# Tuning a nanobody against the thioesterase PaaD

The target is PaaD, a thioesterase of phenylacetic acid degradation from Nitriliruptoria. The site of interest is a largely helical stretch near its N-terminus, together with a loop near its C-terminus.

Target sequence: MDTPPPIESRPTFPDDLADVRADLHELFVATPMYATMGISLDRWGPGWAQLSMAPTAATGNLAGSVHGGAAFTLADAAFEVACNSWGRLAVALETTCHYHRPLEIGRVARADGWEVSRGGRTATYRLQVTDDDGTVLISYLALAYRTSRYHVDVDRLPEGWG

Starting nanobody (VHH) sequence: EVQLLESGGGEVQPGGSLRLSCAASGFTVSDSVTSWYRQAPGKQREWVSVISREGVISYAESVKGRFTISRDNAKNTLYLQMSSLRAEDTAVYYCAKRDIEGGIIYKKYWGQGTLVTVKP

Folding the sequences together gives this model.
Amino acid sequence: MDTPPPIESRPTFPDDLADVRADLHELFVATPMYATMGISLDRWGPGWAQLSMAPTAATGNLAGSVHGGAAFTLADAAFEVACNSWGRLAVALETTCHYHRPLEIGRVARADGWEVSRGGRTATYRLQVTDDDGTVLISYLALAYRTSRYHVDVDRLPEGWG
Amino acid sequence: EVQLLESGGGEVQPGGSLRLSCAASGFTVSDSVTSWYRQAPGKQREWVSVISREGVISYAESVKGRFTISRDNAKNTLYLQMSSLRAEDTAVYYCAKRDIEGGIIYKKYWGQGTLVTVKP
Repeated sequence: MDTPPPIESRPTFPDDLADVRADLHELFVATPMYATMGISLDRWGPGWAQLSMAPTAATGNLAGSVHGGAAFTLADAAFEVACNSWGRLAVALETTCHYHRPLEIGRVARADGWEVSRGGRTATYRLQVTDDDGTVLISYLALAYRTSRYHVDVDRLPEGWG
Repeated sequence: EVQLLESGGGEVQPGGSLRLSCAASGFTVSDSVTSWYRQAPGKQREWVSVISREGVISYAESVKGRFTISRDNAKNTLYLQMSSLRAEDTAVYYCAKRDIEGGIIYKKYWGQGTLVTVKP
């Protein structure tokens, strides 16, 4: 599944978990790497995230294009939000990043990440990075390890959540 | 004993300014991730702003450009400077700290809140 699901079909937090969502949002937007790279968290929910970045000249590679590491960082940030969005601490086990076209300095790139499958200890995510025209710049597949640790008090989460 | 005490709330006209203070004890503000939240009557609590240990600052879109979070390490105090206030900013404002070094479970500590009323 390499096409993002429609936004209206994606999971949302129920009203009684709005305070959990607010706490997780604060966690995500305080991430130092996002400030370093100029990454914005645009929208997110359980198992998914949309982030954006307008790369600066400081991210240039040897040829004057946006460095592949900067592009990777945008995709990985979307993965980070998506896999931690349930409130359970998740870490990367494996990622695959395919660079189809370079990002352009000063032009907004948008990362969209969504969950493909979630088990007890692992979950799989797909991500795309696109330009303003919807051209796919990066395809990204990731496997997350779901630890036994939580970003919030687990007693605030209903049974079967996440 | 972690404690957070907000002050500086009050009534203000639209377009006015207020500075909220959050006096902290039991921890050092510069060693923690600290934040402001607000809750309007009948609504859910919403995040307003955060400053990380490293000084990374972020704002909710609804307040960006109008509110400024800061801290004074000598006074161990977190601030929220609010300007260009609007009726929709009326809420009880809370400061909070989260514990990211105390274990594997995220824990948040809250102040009691201070009321900000922007007249219609």

Residues are numbered sequentially along each chain, not by an antibody scheme. All structures and binding changes here come from computational prediction, not laboratory measurement.

The site offers acidic side chains at Asp23 and Glu26, followed by a nonpolar surface of Leu27, Val29, Ala30, Pro32 and Ala35. The starting nanobody meets the acids mainly with CDR1, CDR3 and its framework, while CDR2 covers much of the nonpolar surface. CDR3 also reaches the target loop around His151. Each variant makes one swap in the best design so far.

## 1. Val33 to Leu

Val33, in the binder's CDR1, only grazes target Glu26. What does a longer nonpolar side chain do here?

Result: Computed binding goes up sharply, and the swap is carried forward. Leu33 rests against target Glu26 and Leu27, probably filling space that valine cannot reach. Binder Tyr37 also gains a hydrogen bond to target Glu26, and binder Tyr106 gains packing against target Asp153.

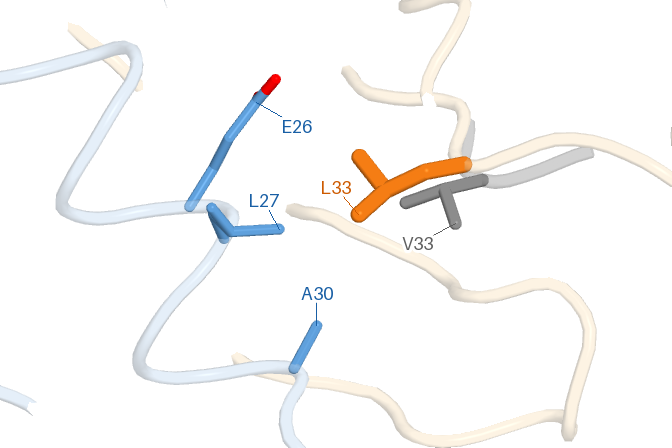
Val33 to Leu, with the old side chain in gray, the new one in orange, and target Glu26, Leu27 and Ala30 in blue. These views use one predicted model apiece and draw its polar contacts as dashes; a bond that most other predictions lack is treated as absent in the text.

## 2. Val56 to Asn

In CDR2, Val56 lies against target Ala30, Pro32 and Ala35. How does a polar side chain of similar size fare?

Result: Predicted binding is greatly reduced. Asn56 keeps only the contact with target Ala35, and binder Glu54 leaves target Pro32, although binder Leu33 picks up target Ala30. In this setting, the amide seems to give up nonpolar packing without earning hydrogen bonds in return.

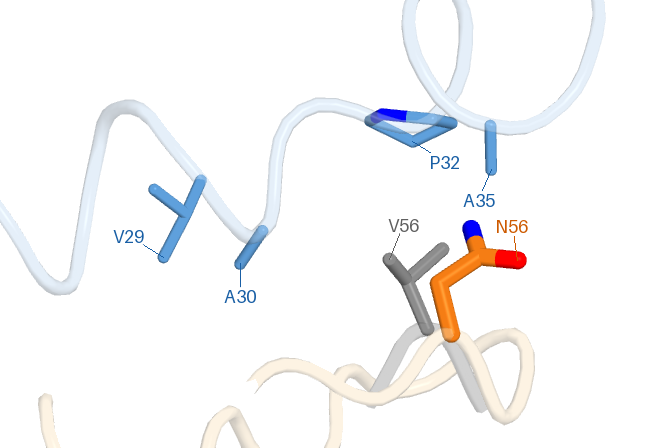
Val56 to Asn, beside target Val29, Ala30, Pro32 and Ala35.

## 3. Tyr106 to Arg

Tyr106, in CDR3, hydrogen-bonds to target Asp23 and leans on target His151, Val152 and Asp153. What happens when a positive side chain replaces the ring?

Result: The swap is predicted to be very damaging. Arg106 makes no lasting contact with the target, despite the nearby acids. Opposite charge alone apparently cannot replace the fit of the ring.

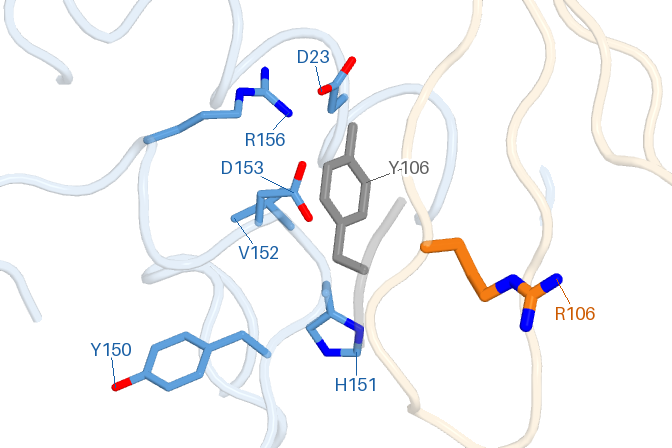
Tyr106 to Arg, with target Asp23, His151, Val152 and Asp153.

## 4. Ser35 to Lys

Ser35, in CDR1, forms a hydrogen bond with target Glu26. How does a long, positively charged lysine compare?

Result: Computed binding goes down steeply. The nanobody cannot be placed reliably on the target, so there are no contacts to interpret. One possibility is that lysine is too long for the space serine occupies.

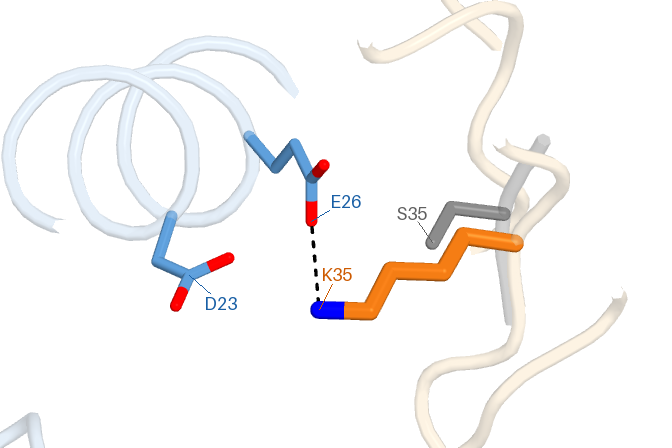
Ser35 to Lys, near target Asp23 and Glu26.

## 5. Val50 to Trp

Val50, in CDR2, sits against target Glu26 and Ala30. What is the effect of a large aromatic side chain?

Result: Predicted binding is much reduced, and no trustworthy arrangement of the complex emerges. The indole ring may be too bulky to fit against the target helix.

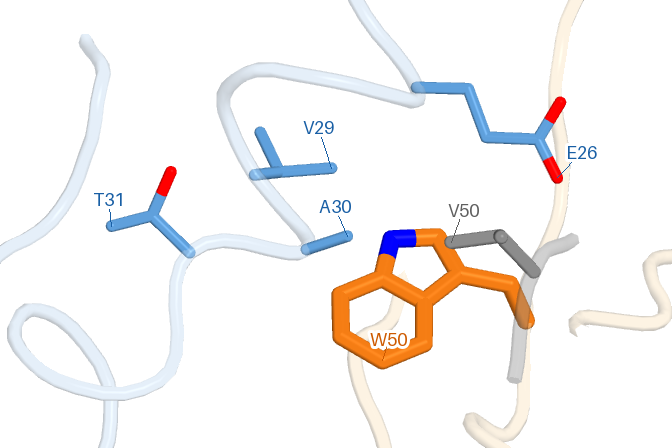
Val50 to Trp, with target Glu26, Val29, Ala30 and Thr31.

## 6. Val56 to Met

Binder Val56 meets target Ala30, Pro32 and Ala35 with a short, branched side chain. What if it becomes long and flexible while staying nonpolar?

Result: Computed binding goes down by a wide margin. Met56 touches only target Ala35. Binder Glu54 loses target Pro32, and binder Tyr106 loses target Val152 and Asp153, which suggests that the added length disturbs the wider interface.

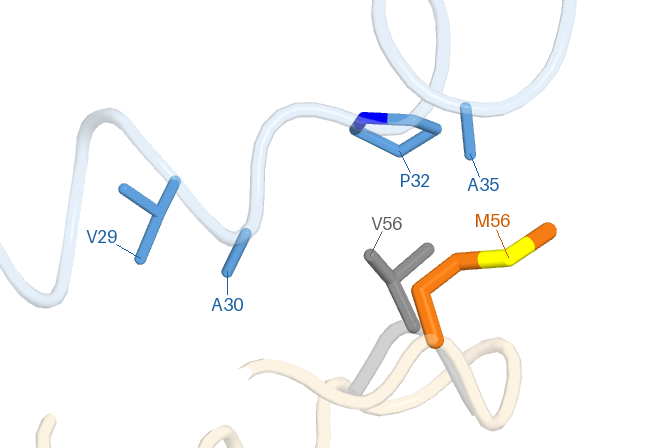
Val56 to Met, beside target Val29, Ala30, Pro32 and Ala35.

## 7. Glu54 to Asp

Glu54, in CDR2, rests on target Pro32. What comes of keeping its charge but shortening it by one carbon?

Result: Predicted binding is reduced. Asp54 hardly reaches target Pro32. Glutamate's extra methylene probably supplies the packing, a reminder that charged residues have nonpolar parts too.

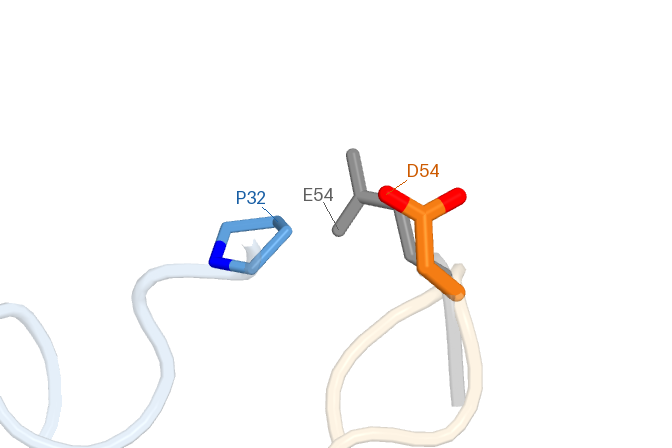
Glu54 to Asp, next to target Pro32.

## 8. Tyr106 to Gln

Binder Tyr106 links target Asp23 with the target stretch from His151 to Asp153. How does glutamine, which can hydrogen-bond but has no ring, perform here?

Result: This swap is predicted to be damaging. Gln106 merely brushes target Asp153. As with arginine, losing the ring's packing and hydrogen bond is the likely cause, though the cost is smaller.

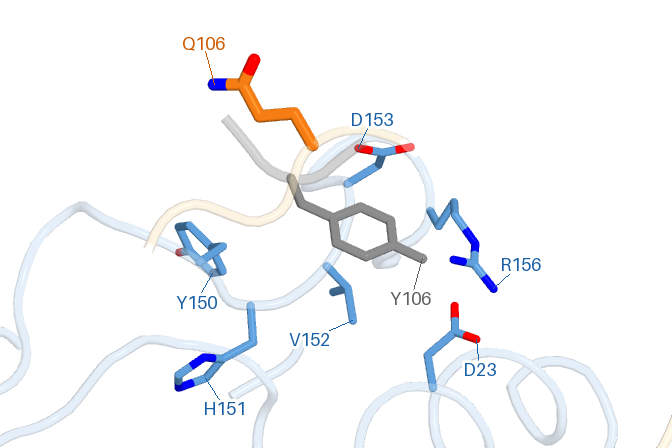
Tyr106 to Gln, with target Asp23, His151, Val152 and Asp153.

## 9. Val56 to Leu

Leucine is branched and nonpolar like binder Val56, but one carbon larger. How does it suit valine's place against target Ala30, Pro32 and Ala35?

Result: There is a large drop in computed binding. Leu56 retains target Pro32 and Ala35 but not Ala30, and binder Glu54 again parts from target Pro32. Shape seems to matter here beyond nonpolar character.

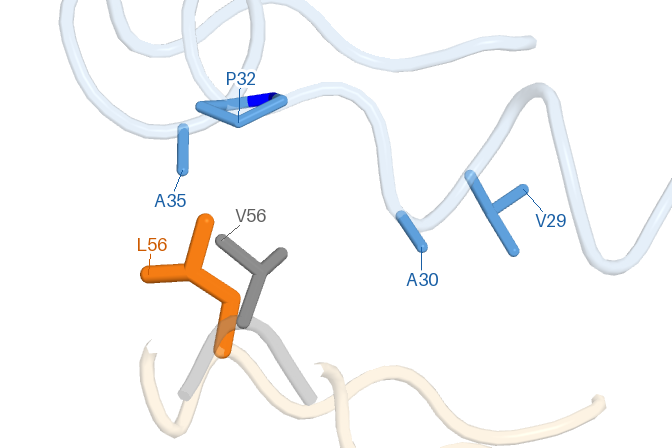
Val56 to Leu, beside target Val29, Ala30, Pro32 and Ala35.

## 10. Val56 to Trp

Target Ala30, Pro32 and Ala35 form a nonpolar patch under binder Val56. What happens when tryptophan's broad ring takes that position?

Result: Predicted binding is severely reduced, and the nanobody's placement becomes uncertain. Together with methionine and leucine, this suggests little room for a larger side chain.

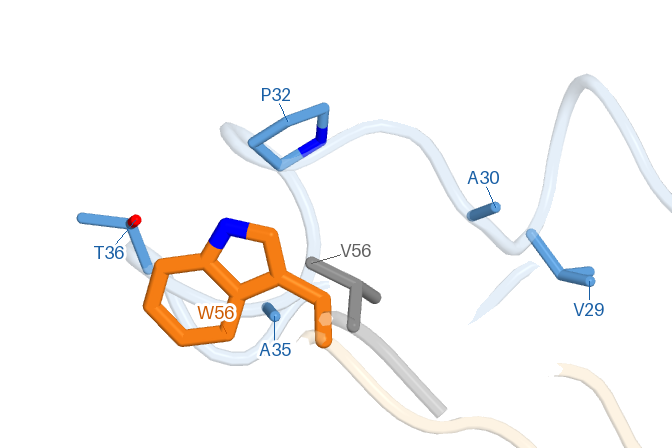
Val56 to Trp, with target Val29, Ala30, Pro32, Ala35 and Thr36.

## 11. Ser52 to Arg

Ser52, in CDR2, makes only glancing contact with target Ala30. What does arginine's longer reach change?

Result: Computed binding goes down sharply. Arg52 hydrogen-bonds to the backbone of target Ala30 and lies against target Ala30 and Pro32, while binder Tyr106 loses its packing with target Asp153. These contacts do not readily explain so large a loss.

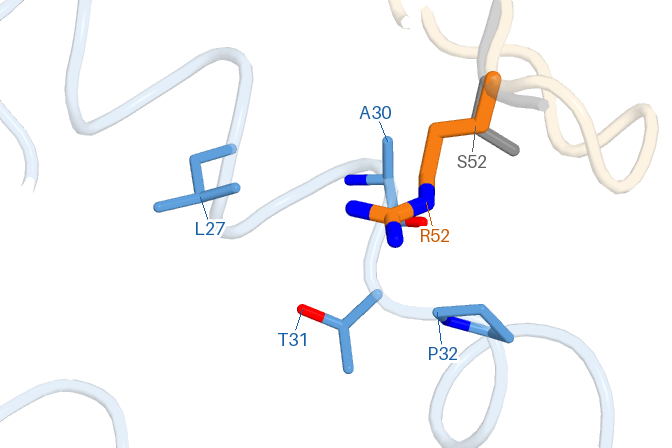
Ser52 to Arg, near target Leu27, Ala30, Thr31 and Pro32.

## 12. Tyr106 to Thr

Binder Tyr106 offers a hydrogen bond to target Asp23 and packing to target His151, Val152 and Asp153. How does a hydroxyl on a much shorter side chain compare?

Result: The swap is predicted to be highly damaging. Thr106 only skims target His151. Like arginine and glutamine, it appears unable to bridge helix and loop as tyrosine does.

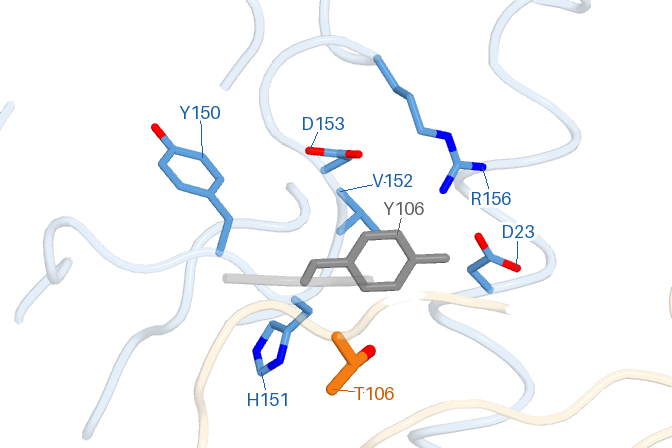
Tyr106 to Thr, with target Asp23, His151, Val152 and Asp153.

## 13. Arg98 to Met

Arg98, in CDR3, forms a salt bridge with target Glu26, touches target Leu27 and hydrogen-bonds to the backbone of target His151. What follows from an uncharged methionine here?

Result: Predicted binding is improved, and Met98 joins Leu33 in the best design so far. Met98 lies along target Asp23 and Glu26. Binder Tyr37 gains contact with target Ala22, binder Ile100 meets target Leu27, and the backbone of binder Gly103 hydrogen-bonds to target His151.

Meanwhile, binder Val50 loses target Glu26 and Ala30, and binder Glu54 loses target Pro32. The nanobody seems to settle differently, in a way that outweighs the lost salt bridge.

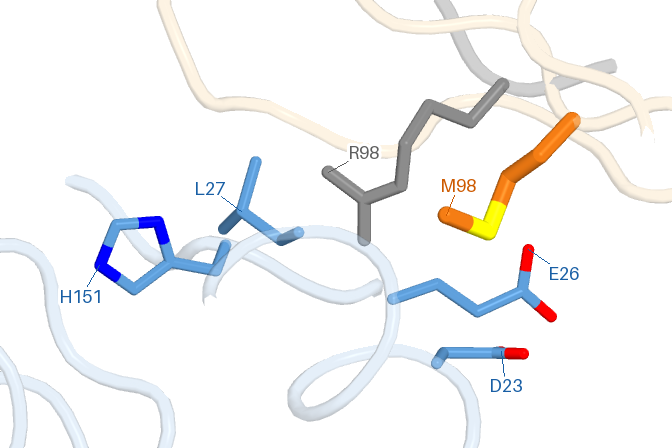
Arg98 to Met, among target Asp23, Glu26, Leu27 and His151.

## 14. Ser35 to Gln

Binder Ser35 still hydrogen-bonds to target Glu26. What does a longer, neutral hydrogen-bond donor do in its place?

Result: Computed binding falls a long way. Gln35 keeps the bond and adds packing against target Glu26, and binder Leu33 and Trp47 gain contacts. However, the binder's framework loses others: Tyr37 with target Ala22, Gln44 with the backbone of target Asp15, and Trp47 with target Val29. As with lysine, extra length may upset how the nanobody sits.

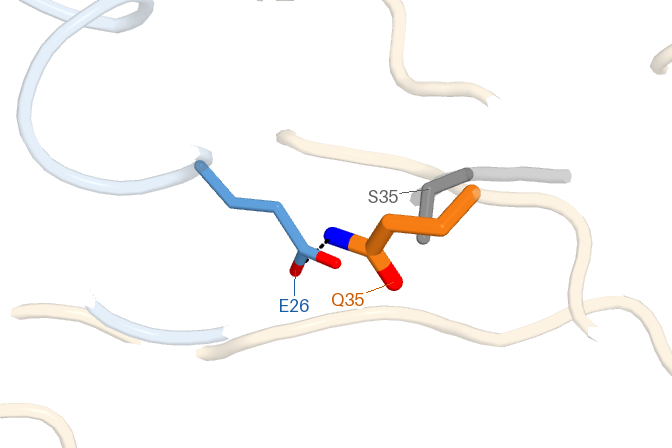
Ser35 to Gln, next to target Glu26.

## 15. Val56 to Asn

In the best design so far, Val56 still contacts target Ala30, Pro32 and Ala35. How does asparagine fare in this design?

Result: Computed binding goes up, and Asn56 is carried forward. It hydrogen-bonds to the backbone of target Val29, Thr31 and Ala35, and nestles against Val29 and Ala35. Binder Leu33 gains target Ala30, while binder Trp47 trades target Val29 for Ala22 and a hydrogen bond to Glu26.

The same swap is predicted to be very damaging in variant 2, which differs only in having Arg98. Met98 plausibly lets CDR2 sit where the amide can reach the target backbone.

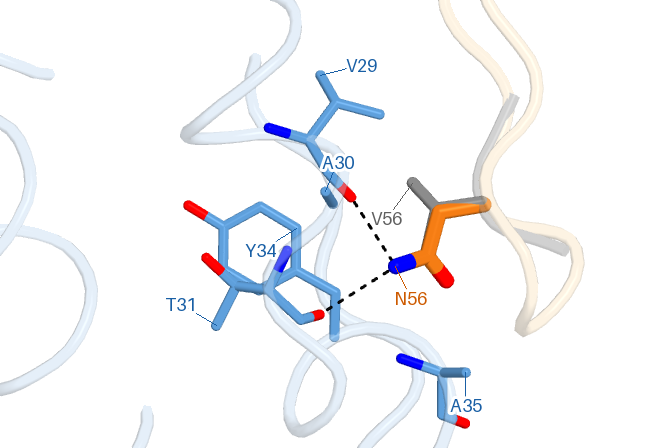
Val56 to Asn, with the earlier binder superimposed on the variant's pose, beside target Val29, Ala30, Thr31, Tyr34 and Ala35.

## 16. Ser52 to Ile

Binder Ser52 now sits directly against target Ala30. What happens when a branched, nonpolar side chain faces that alanine?

Result: Predicted binding is strongly reduced. Ile52 keeps the contact, but binder Leu33 loses target Ala30, and both the packing of binder Val50 and the hydrogen bond of binder Asn56 with target Val29 disappear. The added bulk probably pushes these neighbors away from the helix.

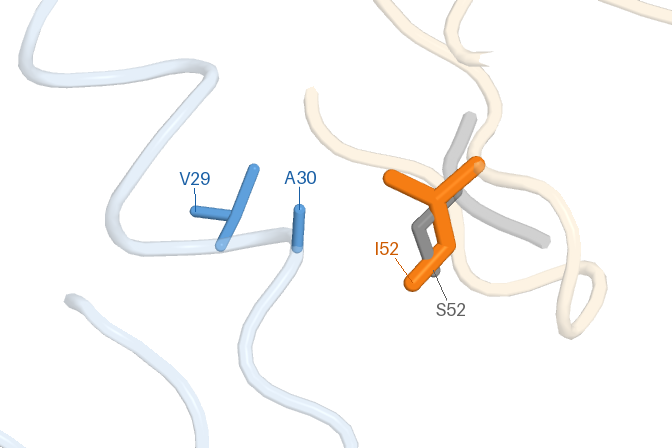
Ser52 to Ile, near target Val29 and Ala30.

## 17. Ser52 to Glu

Binder Ser52 meets target Ala30 with a small, neutral side chain. How does a longer, acidic one compare?

Result: The swap is predicted to be very damaging, and the complex has no dependable modelled arrangement. Charge may contribute, but size is the simpler inference, since arginine and isoleucine also fare poorly.

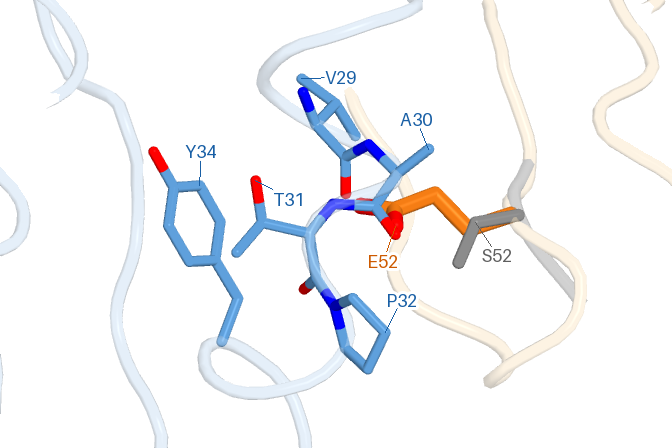
Ser52 to Glu, with the variant superimposed on the earlier design's pose, near target Val29, Ala30, Thr31, Pro32 and Tyr34.

## 18. Ile104 to Val

Ile104, in CDR3, leans on target Arg149. What is the effect of trimming it by one carbon?

Result: Predicted binding is essentially unchanged, and the best design so far keeps Ile104. Val104 only lightly touches target Arg149, Tyr150 and His151, so the closer packing of isoleucine seems to contribute little.

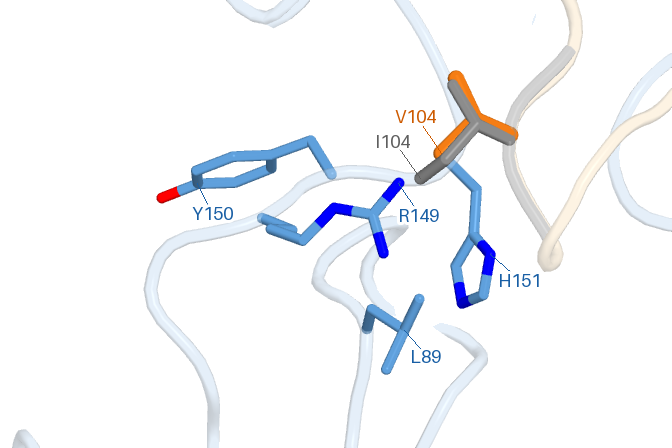
Ile104 to Val, with target Leu89, Arg149, Tyr150 and His151.

## The final design and what the target wants

The best design overall carries Val33 to Leu, Arg98 to Met and Val56 to Asn. Its predicted binding is greatly improved over the start, and its interface is modelled with confidence.

Final sequence: EVQLLESGGGEVQPGGSLRLSCAASGFTVSDSLTSWYRQAPGKQREWVSVISREGNISYAESVKGRFTISRDNAKNTLYLQMSSLRAEDTAVYYCAKMDIEGGIIYKKYWGQGTLVTVKP

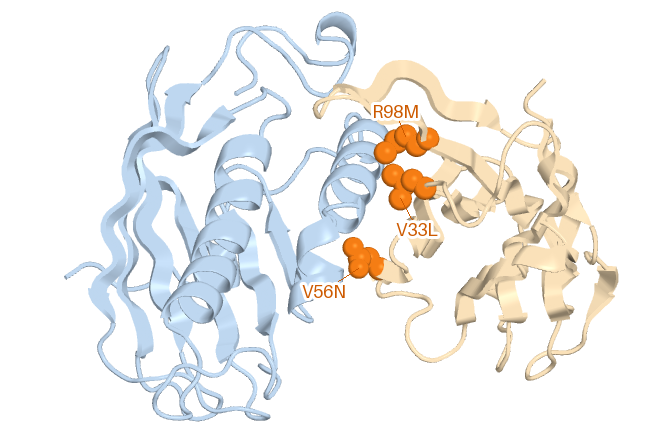
The whole final complex, with the target in pale blue, the binder in pale orange, and side chains that differ from the start as orange spheres.

Around target Glu26 and Asp23, the predictions favor polar partners combined with nonpolar packing. Binder Ser35, Tyr37 and Trp47 hydrogen-bond to Glu26, and binder Lys108 forms salt bridges with both acids. Beside them, leucine is preferred to valine at binder position 33, and methionine to arginine at 98.

Along target Val29 to Ala35, the predictions favor compact side chains at binder positions 50, 52 and 56, and the reach of binder Glu54 toward target Pro32. Asparagine is preferred at 56 when Met98 is present and it can bond to the target backbone. With Arg98, valine is the best of those tried.

At the target loop, the backbones of binder Gly103 and Ile105 hold target His151, while binder position 104 tolerates isoleucine or valine. Binder Tyr106 is favored over every replacement tried alongside Arg98, although it is not among the final design's main contacts.

The predictions argue against the larger side chains tried at binder positions 35, 50, 52 and 56, against adding positive charge simply because target acids are near, and against assuming that a swap behaves the same once another part of the interface has changed.